Nanobody design against ferrous iron transport protein A

An arginine on a β-strand is the most distinctive residue of this site on ferrous iron transport protein A, a long, positively charged side chain among mostly nonpolar and small polar neighbours. The binder is a 118-residue nanobody (VHH). All structures and outcomes here come from a predictive model, and none has been measured at the bench.

Target sequence: MPLSMVEEGEPKTIVKVGGKEEVRKFLENLGFVDGTVVTVVSSLGGNMILKVKDSRVALGRDMASKIQVA

Starting nanobody: QVQLVESGGGLVQAGGSLRLSCAASRSTSRILLMGWYRQAPGKQRELVADILSDGRTKYADSVKGRFTIARDNAKNTAYLQMNSLKPEDTAVYYCNAIGAGPVSPELWGQGTQVTVSS

Numbering is sequential along each chain and follows no antibody scheme. The arginine is target R56, and the binder happens to have an R56 of its own. At the start, binder D50 and E106 form salt bridges with target R56, while leucines from CDR1 and CDR2 cover target L44 and I49. CDR3 pairs its backbone with target R56, A58 and G60, and reaches a helix carrying target F26 and L30. Each step makes one or more replacements in the best design so far and is compared with that design.

Step 1. D50E, in CDR2, ranks higher than the starting design and is carried forward. Glutamate keeps the salt bridge with target R56, although binder L33 and Y37 stop resting against that arginine. The extra methylene may let the acid meet the charge at a more comfortable distance or angle.

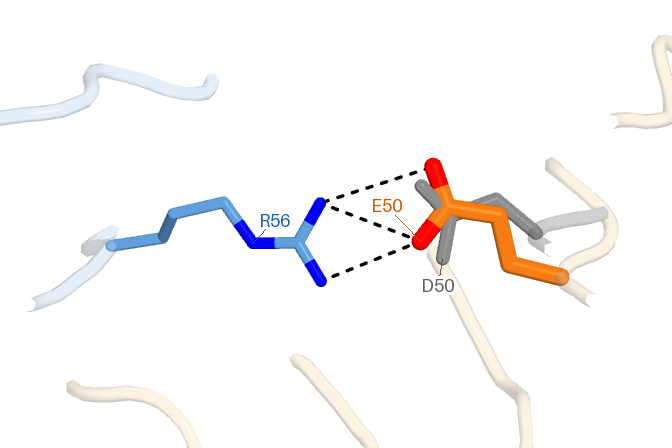
D50E beside target R56, with the old side chain in gray, the new one in orange and the target residue in blue. Throughout, dashed lines are the polar contacts of just the one model drawn; some don't hold up in repeat predictions, and the text doesn't count them.

Step 2. S104Y, in CDR3, ranks lower and is dropped. Tyrosine retains serine's backbone hydrogen bond with target A58, but its ring finds no steady partner. No contact is lost, so the contacts do not explain the decline.

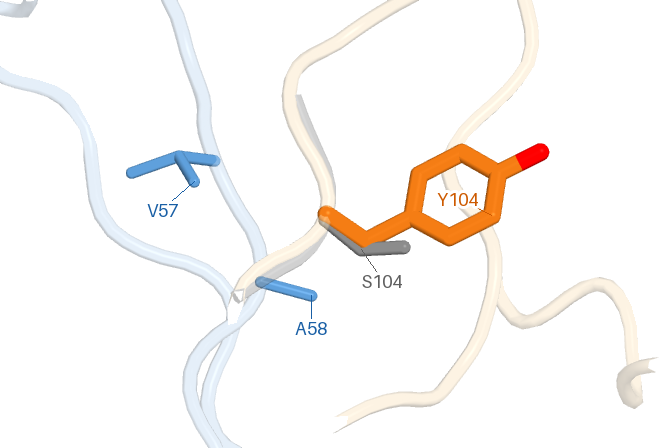
S104Y with target V57 and A58.

Step 3. With S104D, the nanobody is far less likely to bind, by the model, and serine stays. The backbone bond to target A58 disappears, as do the bonds from binder G101 to target N47 and G60. A charge beside this largely nonpolar stretch may disturb the pairing of CDR3 with the target.

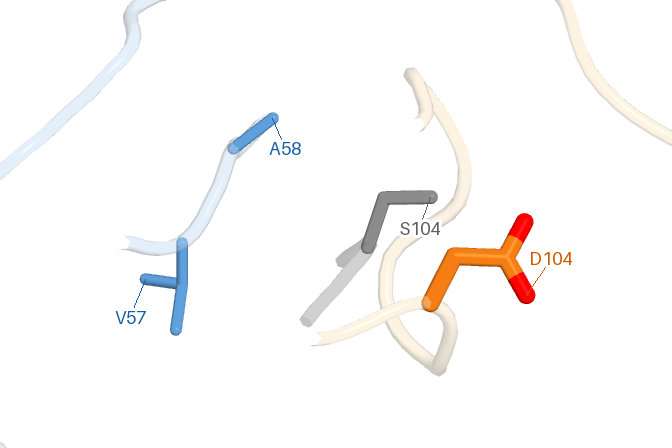
S104D with target V57 and A58.

Step 4. E106R, in CDR3, ranks far lower and is discarded. The glutamate holds target R56 through a salt bridge, packing and a backbone hydrogen bond. With arginine, the nanobody adopts a different pose, in which the new side chain meets target S42 and L44. Turning an attraction into a repulsion probably undermines the original arrangement.

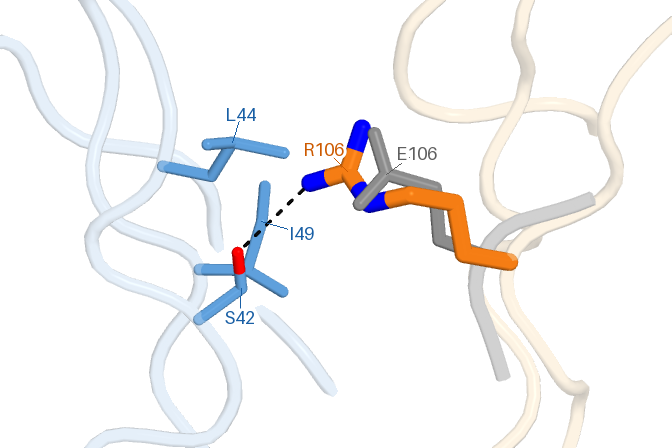
E106R with target S42, L44 and I49, the old binder laid onto the new pose.

Step 5. G99L, in CDR3, ranks higher and joins D50E in the best design so far. Like glycine, the leucine only grazes target A58. The gains lie elsewhere: binder L33 returns to target R56, binder N96 hydrogen-bonds to the same arginine, and binder I98 settles against target I49. This suggests an indirect effect, perhaps because a less flexible residue steadies the loop.

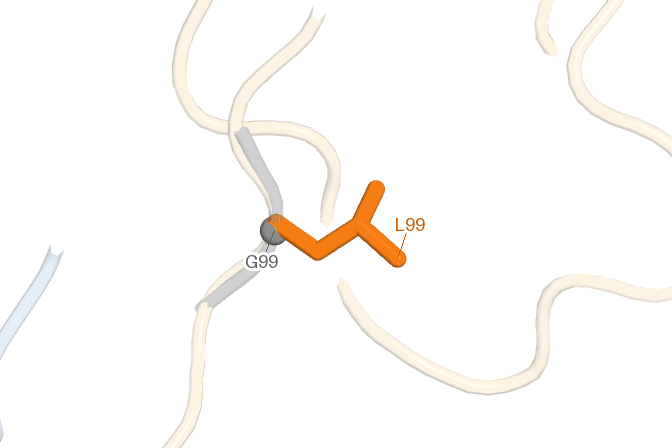
G99L, with no target residue near enough to be drawn.

Step 6. V103E, in CDR3, makes binding much less likely, by the model, and is not kept. Valine nestles among target F26, L27, L59 and M63, whereas glutamate retains only F26. The likely cost is a carboxylate in a greasy patch that offers nothing to replace the water around it.

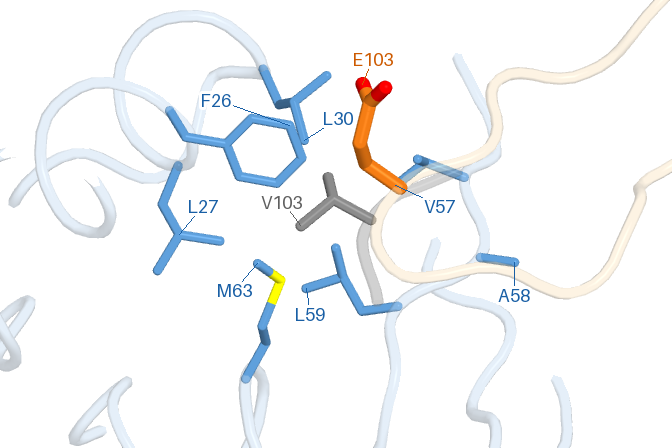
V103E with target residues including F26, L27, L59 and M63.

Step 7. L99W/P102R/E106L, all in CDR3, ranks far lower and is set aside. Tryptophan remains at the fringe of target A58, and the new arginine keeps the backbone bond to target G60 while adding contact with target M63. Binder L106 preserves backbone pairing with target R56 but cannot form the salt bridge, and binder K58 now lies close to that like charge. Losing the acid is a plausible cause, though the three replacements are not separated.

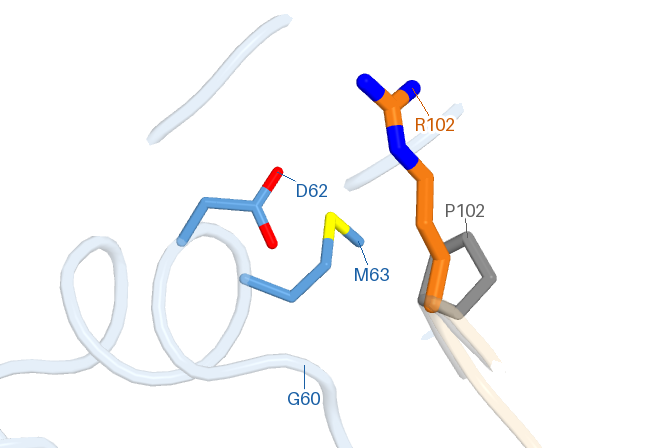
P102R with target G60, D62 and M63.

Step 8. P105R, in CDR3, ranks far lower, so proline remains. Proline lies against target F26, L30 and V57, and arginine keeps only L30. Binder V103 also loses target L27, and binder E106 loses target S55. In this version of the loop, the compact ring appears to help seat its neighbours.

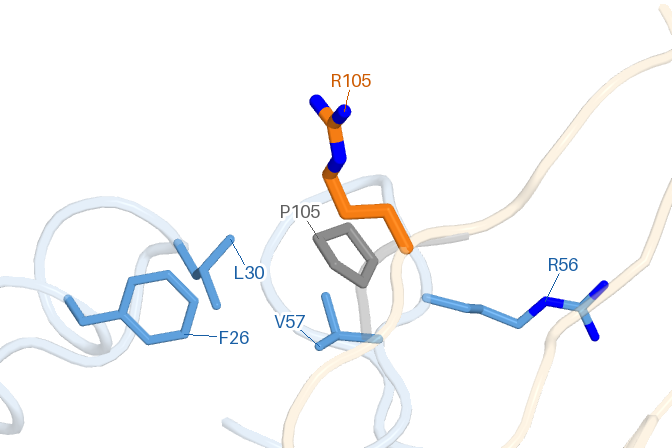
P105R with target F26, L30, R56 and V57.

Step 9. L33I/E50R/P102A, spread over all three CDRs, is far less likely to bind, by the model, and is abandoned. The model cannot place this variant reliably, so its contacts are unknown. The original residues supply packing against target I49 and R56, a salt bridge to that arginine and a backbone bond to target G60. The charge reversal at binder position 50 is a natural suspect, but it is not tested alone.

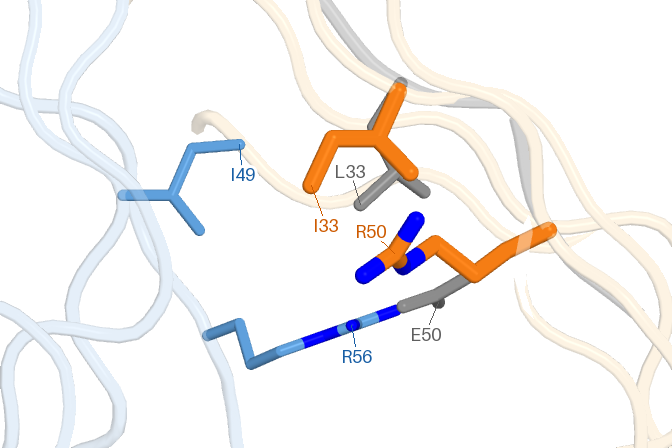
L33I and E50R with target I49 and R56, the variant laid onto the earlier design's pose.

Step 10. S104Y, now in the presence of binder L99, ranks far lower and is dropped. The backbone bond with target A58 survives, the ring again gains nothing, and binder P105 slips off target V57. The bulky ring may fit poorly between its present neighbours, though this small change in contacts hardly accounts for so large a fall.

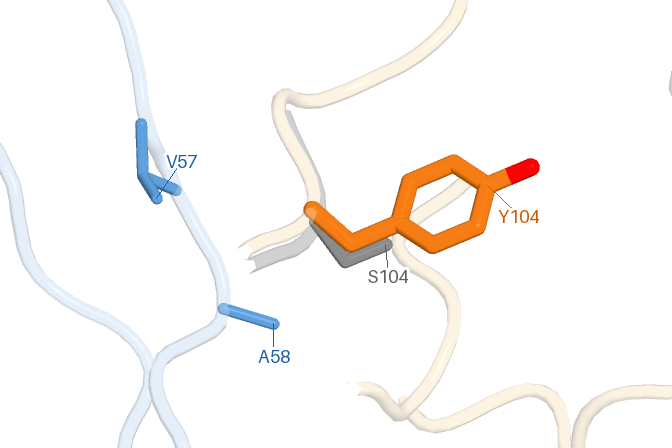
S104Y in the design carrying L99, with target V57 and A58.

Step 11. L32G/A100L/P102H, in CDR1 and CDR3, ranks lower and is not adopted. Glycine gives up the leucine's close fit against target L44, N47 and I49. Binder L100 picks up target N47 and binder H102 reaches target M63, but binder V103 loses target L27 and M63, and binder P105 loses target L30. The new contacts apparently fail to repay the lost ones, and no single replacement can be blamed.

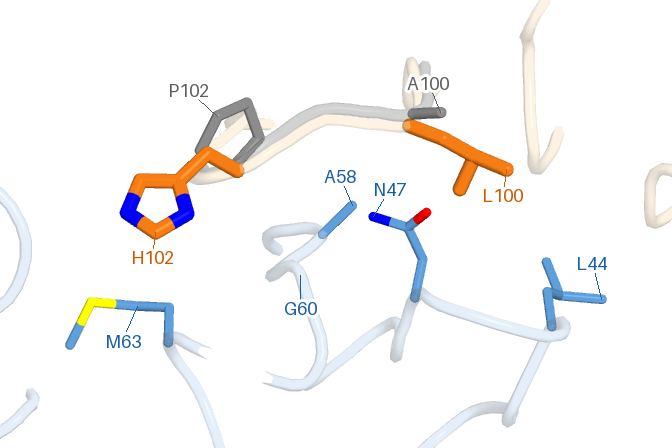
P102H and A100L with target L44, N47, A58, G60 and M63.

Step 12. V103P/S104Y/P105R is more likely to bind, by the model, and becomes the best design so far. Binder P103 gives up valine's nonpolar contacts and only brushes target L30. Binder Y104 now lays its ring against target F26 and L30 while keeping its backbone bond to target A58. Binder R105 touches target L30 and hydrogen-bonds to the backbone of target N29, while binder G101 and P102 lose their hydrogen bonds to the target. S104Y and P105R each rank far lower alone in the same parent, so the benefit depends on the combination. Shifting the proline may reshape the loop so that tyrosine can take over valine's role.

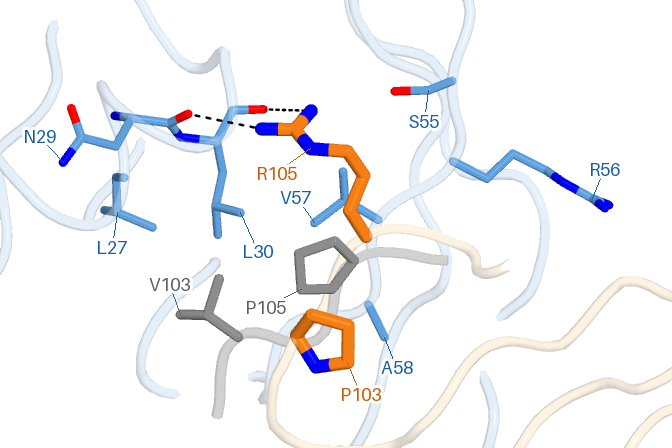
P105R and V103P with target residues including L27, N29, L30 and V57.

Step 13. E106T ranks far lower, and glutamate is retained. Threonine makes only glancing contact with target R56, without the salt bridge or hydrogen bonds, and binder Y104 moves from target F26 and L30 to target N47 and A58. Together with steps 4 and 7, this suggests that the long acidic side chain anchors CDR3.

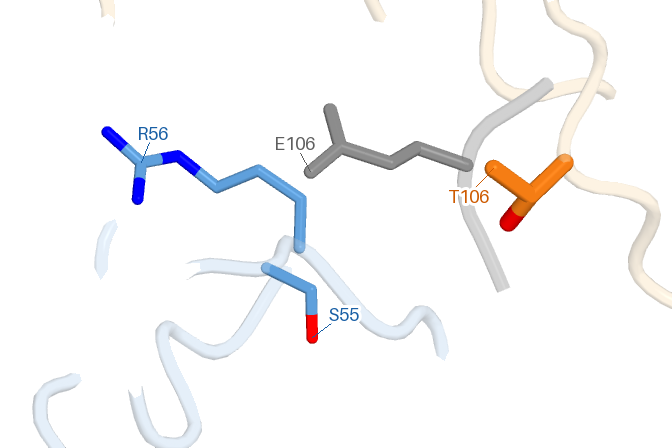
E106T with target S55 and R56.

Step 14. R105V leaves the nanobody less likely to bind, by the model, and is rejected. Valine loses the hydrogen bond to the backbone of target N29 and sits only loosely near target L30. The rearranged loop seems to benefit from arginine's reach and its ability to donate hydrogen bonds.

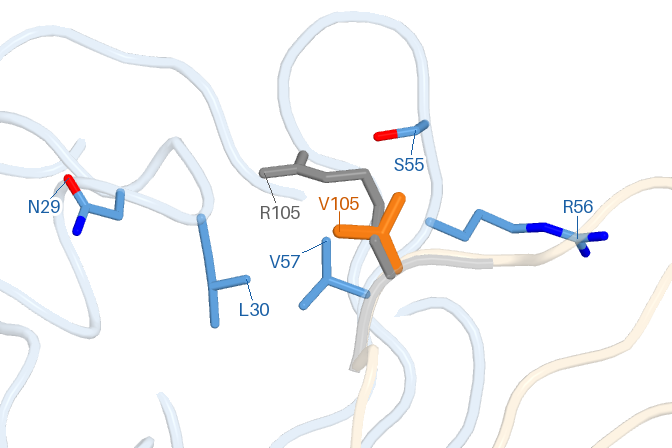
R105V with target N29, L30, S55, R56 and V57.

Step 15. S53L, in CDR2, ranks about the same and is not carried forward. Serine is only just within reach of target L44, and leucine makes no lasting contact, as might be expected at the edge of an interface.

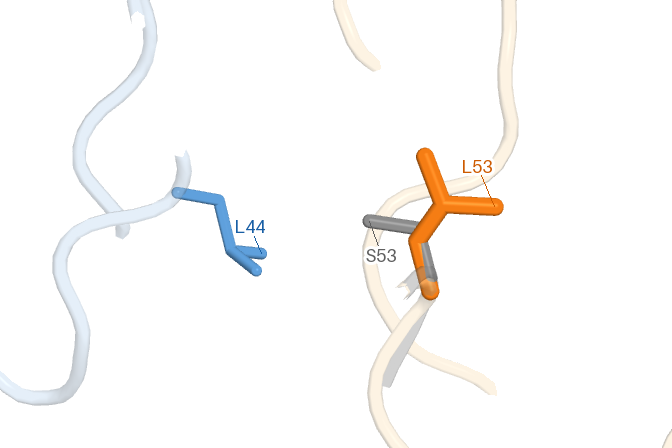
S53L with target L44.

Step 16. D54E, also in CDR2, leaves the ranking essentially unchanged, and aspartate stays. Both acids rest against target L44. Neither has a charged partner on the target, which may be why the extra length matters less here than at binder position 50.

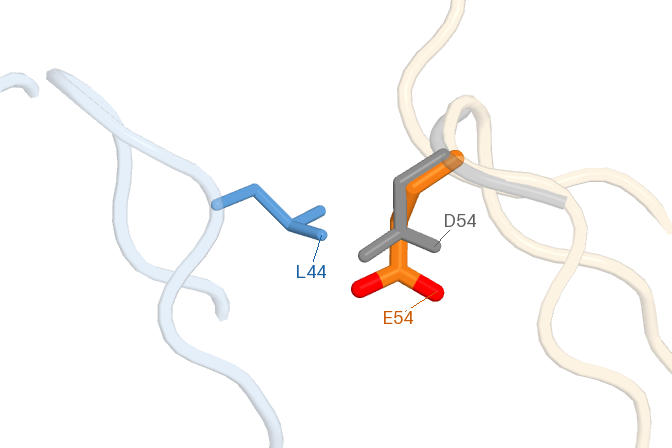
D54E with target L44.

Step 17. P103L ranks far lower and is discarded. Leucine reaches target F26, but binder Y104 loses that residue, and binder I98 loses target I49 and A58. The leucine may compete with tyrosine for the same surface, or the loop may need proline's rigidity once tyrosine is present.

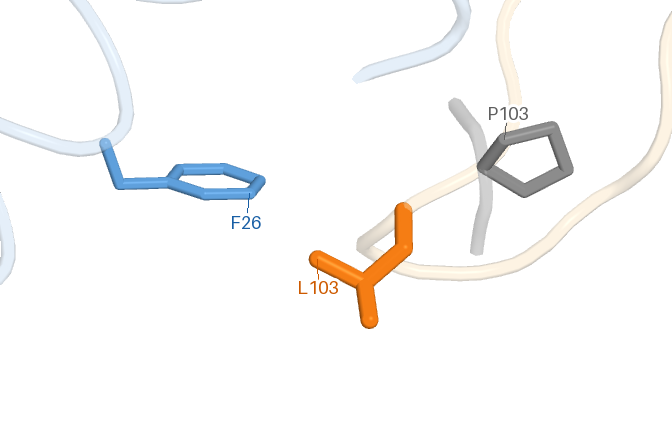
P103L with target F26.

The best design overall is the one from step 12. It carries D50E/G99L/V103P/S104Y/P105R, ranks far higher than the starting nanobody and has a confidently predicted interface.

Final nanobody: QVQLVESGGGLVQAGGSLRLSCAASRSTSRILLMGWYRQAPGKQRELVAEILSDGRTKYADSVKGRFTIARDNAKNTAYLQMNSLKPEDTAVYYCNAILAGPPYRELWGQGTQVTVSS

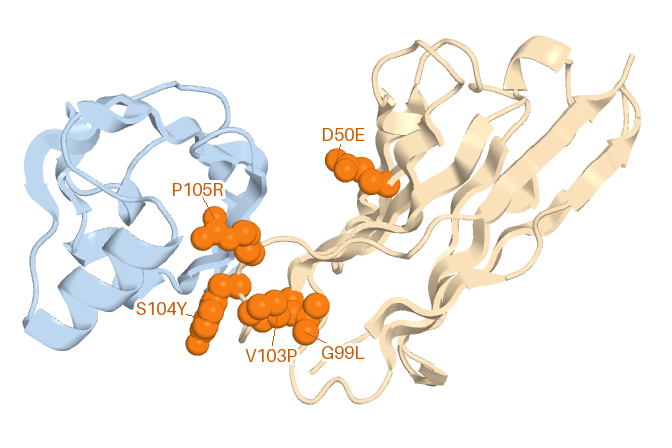
The whole final complex, with the target in pale blue, the binder in pale orange and the side chains that differ from the start as orange spheres.

The predictions favor a binder that surrounds target R56, with glutamates at positions 50 and 106 supplying salt bridges and binder Y37 and N96 adding hydrogen bonds. Binder positions 104 and 106 pair their backbones with the target strand. Aliphatic side chains at binder positions 32, 33, 52 and 98 cover target L44, I49 and A58, and leucine is preferred to glycine at 99 despite making little contact. Binder positions 53 and 54 tolerate the replacements tried.

At target F26 and L30, the predictions favor nonpolar cover, from binder V103 and P105 or, better, from Y104 flanked by P103 and R105. These three positions are best chosen together, since a residue's value depends on its neighbours. The predictions argue against removing the acid at binder position 106, facing target R56 with a positive charge, placing an acid at binder position 103 or 104, and combining binder Y104 with leucine at 103.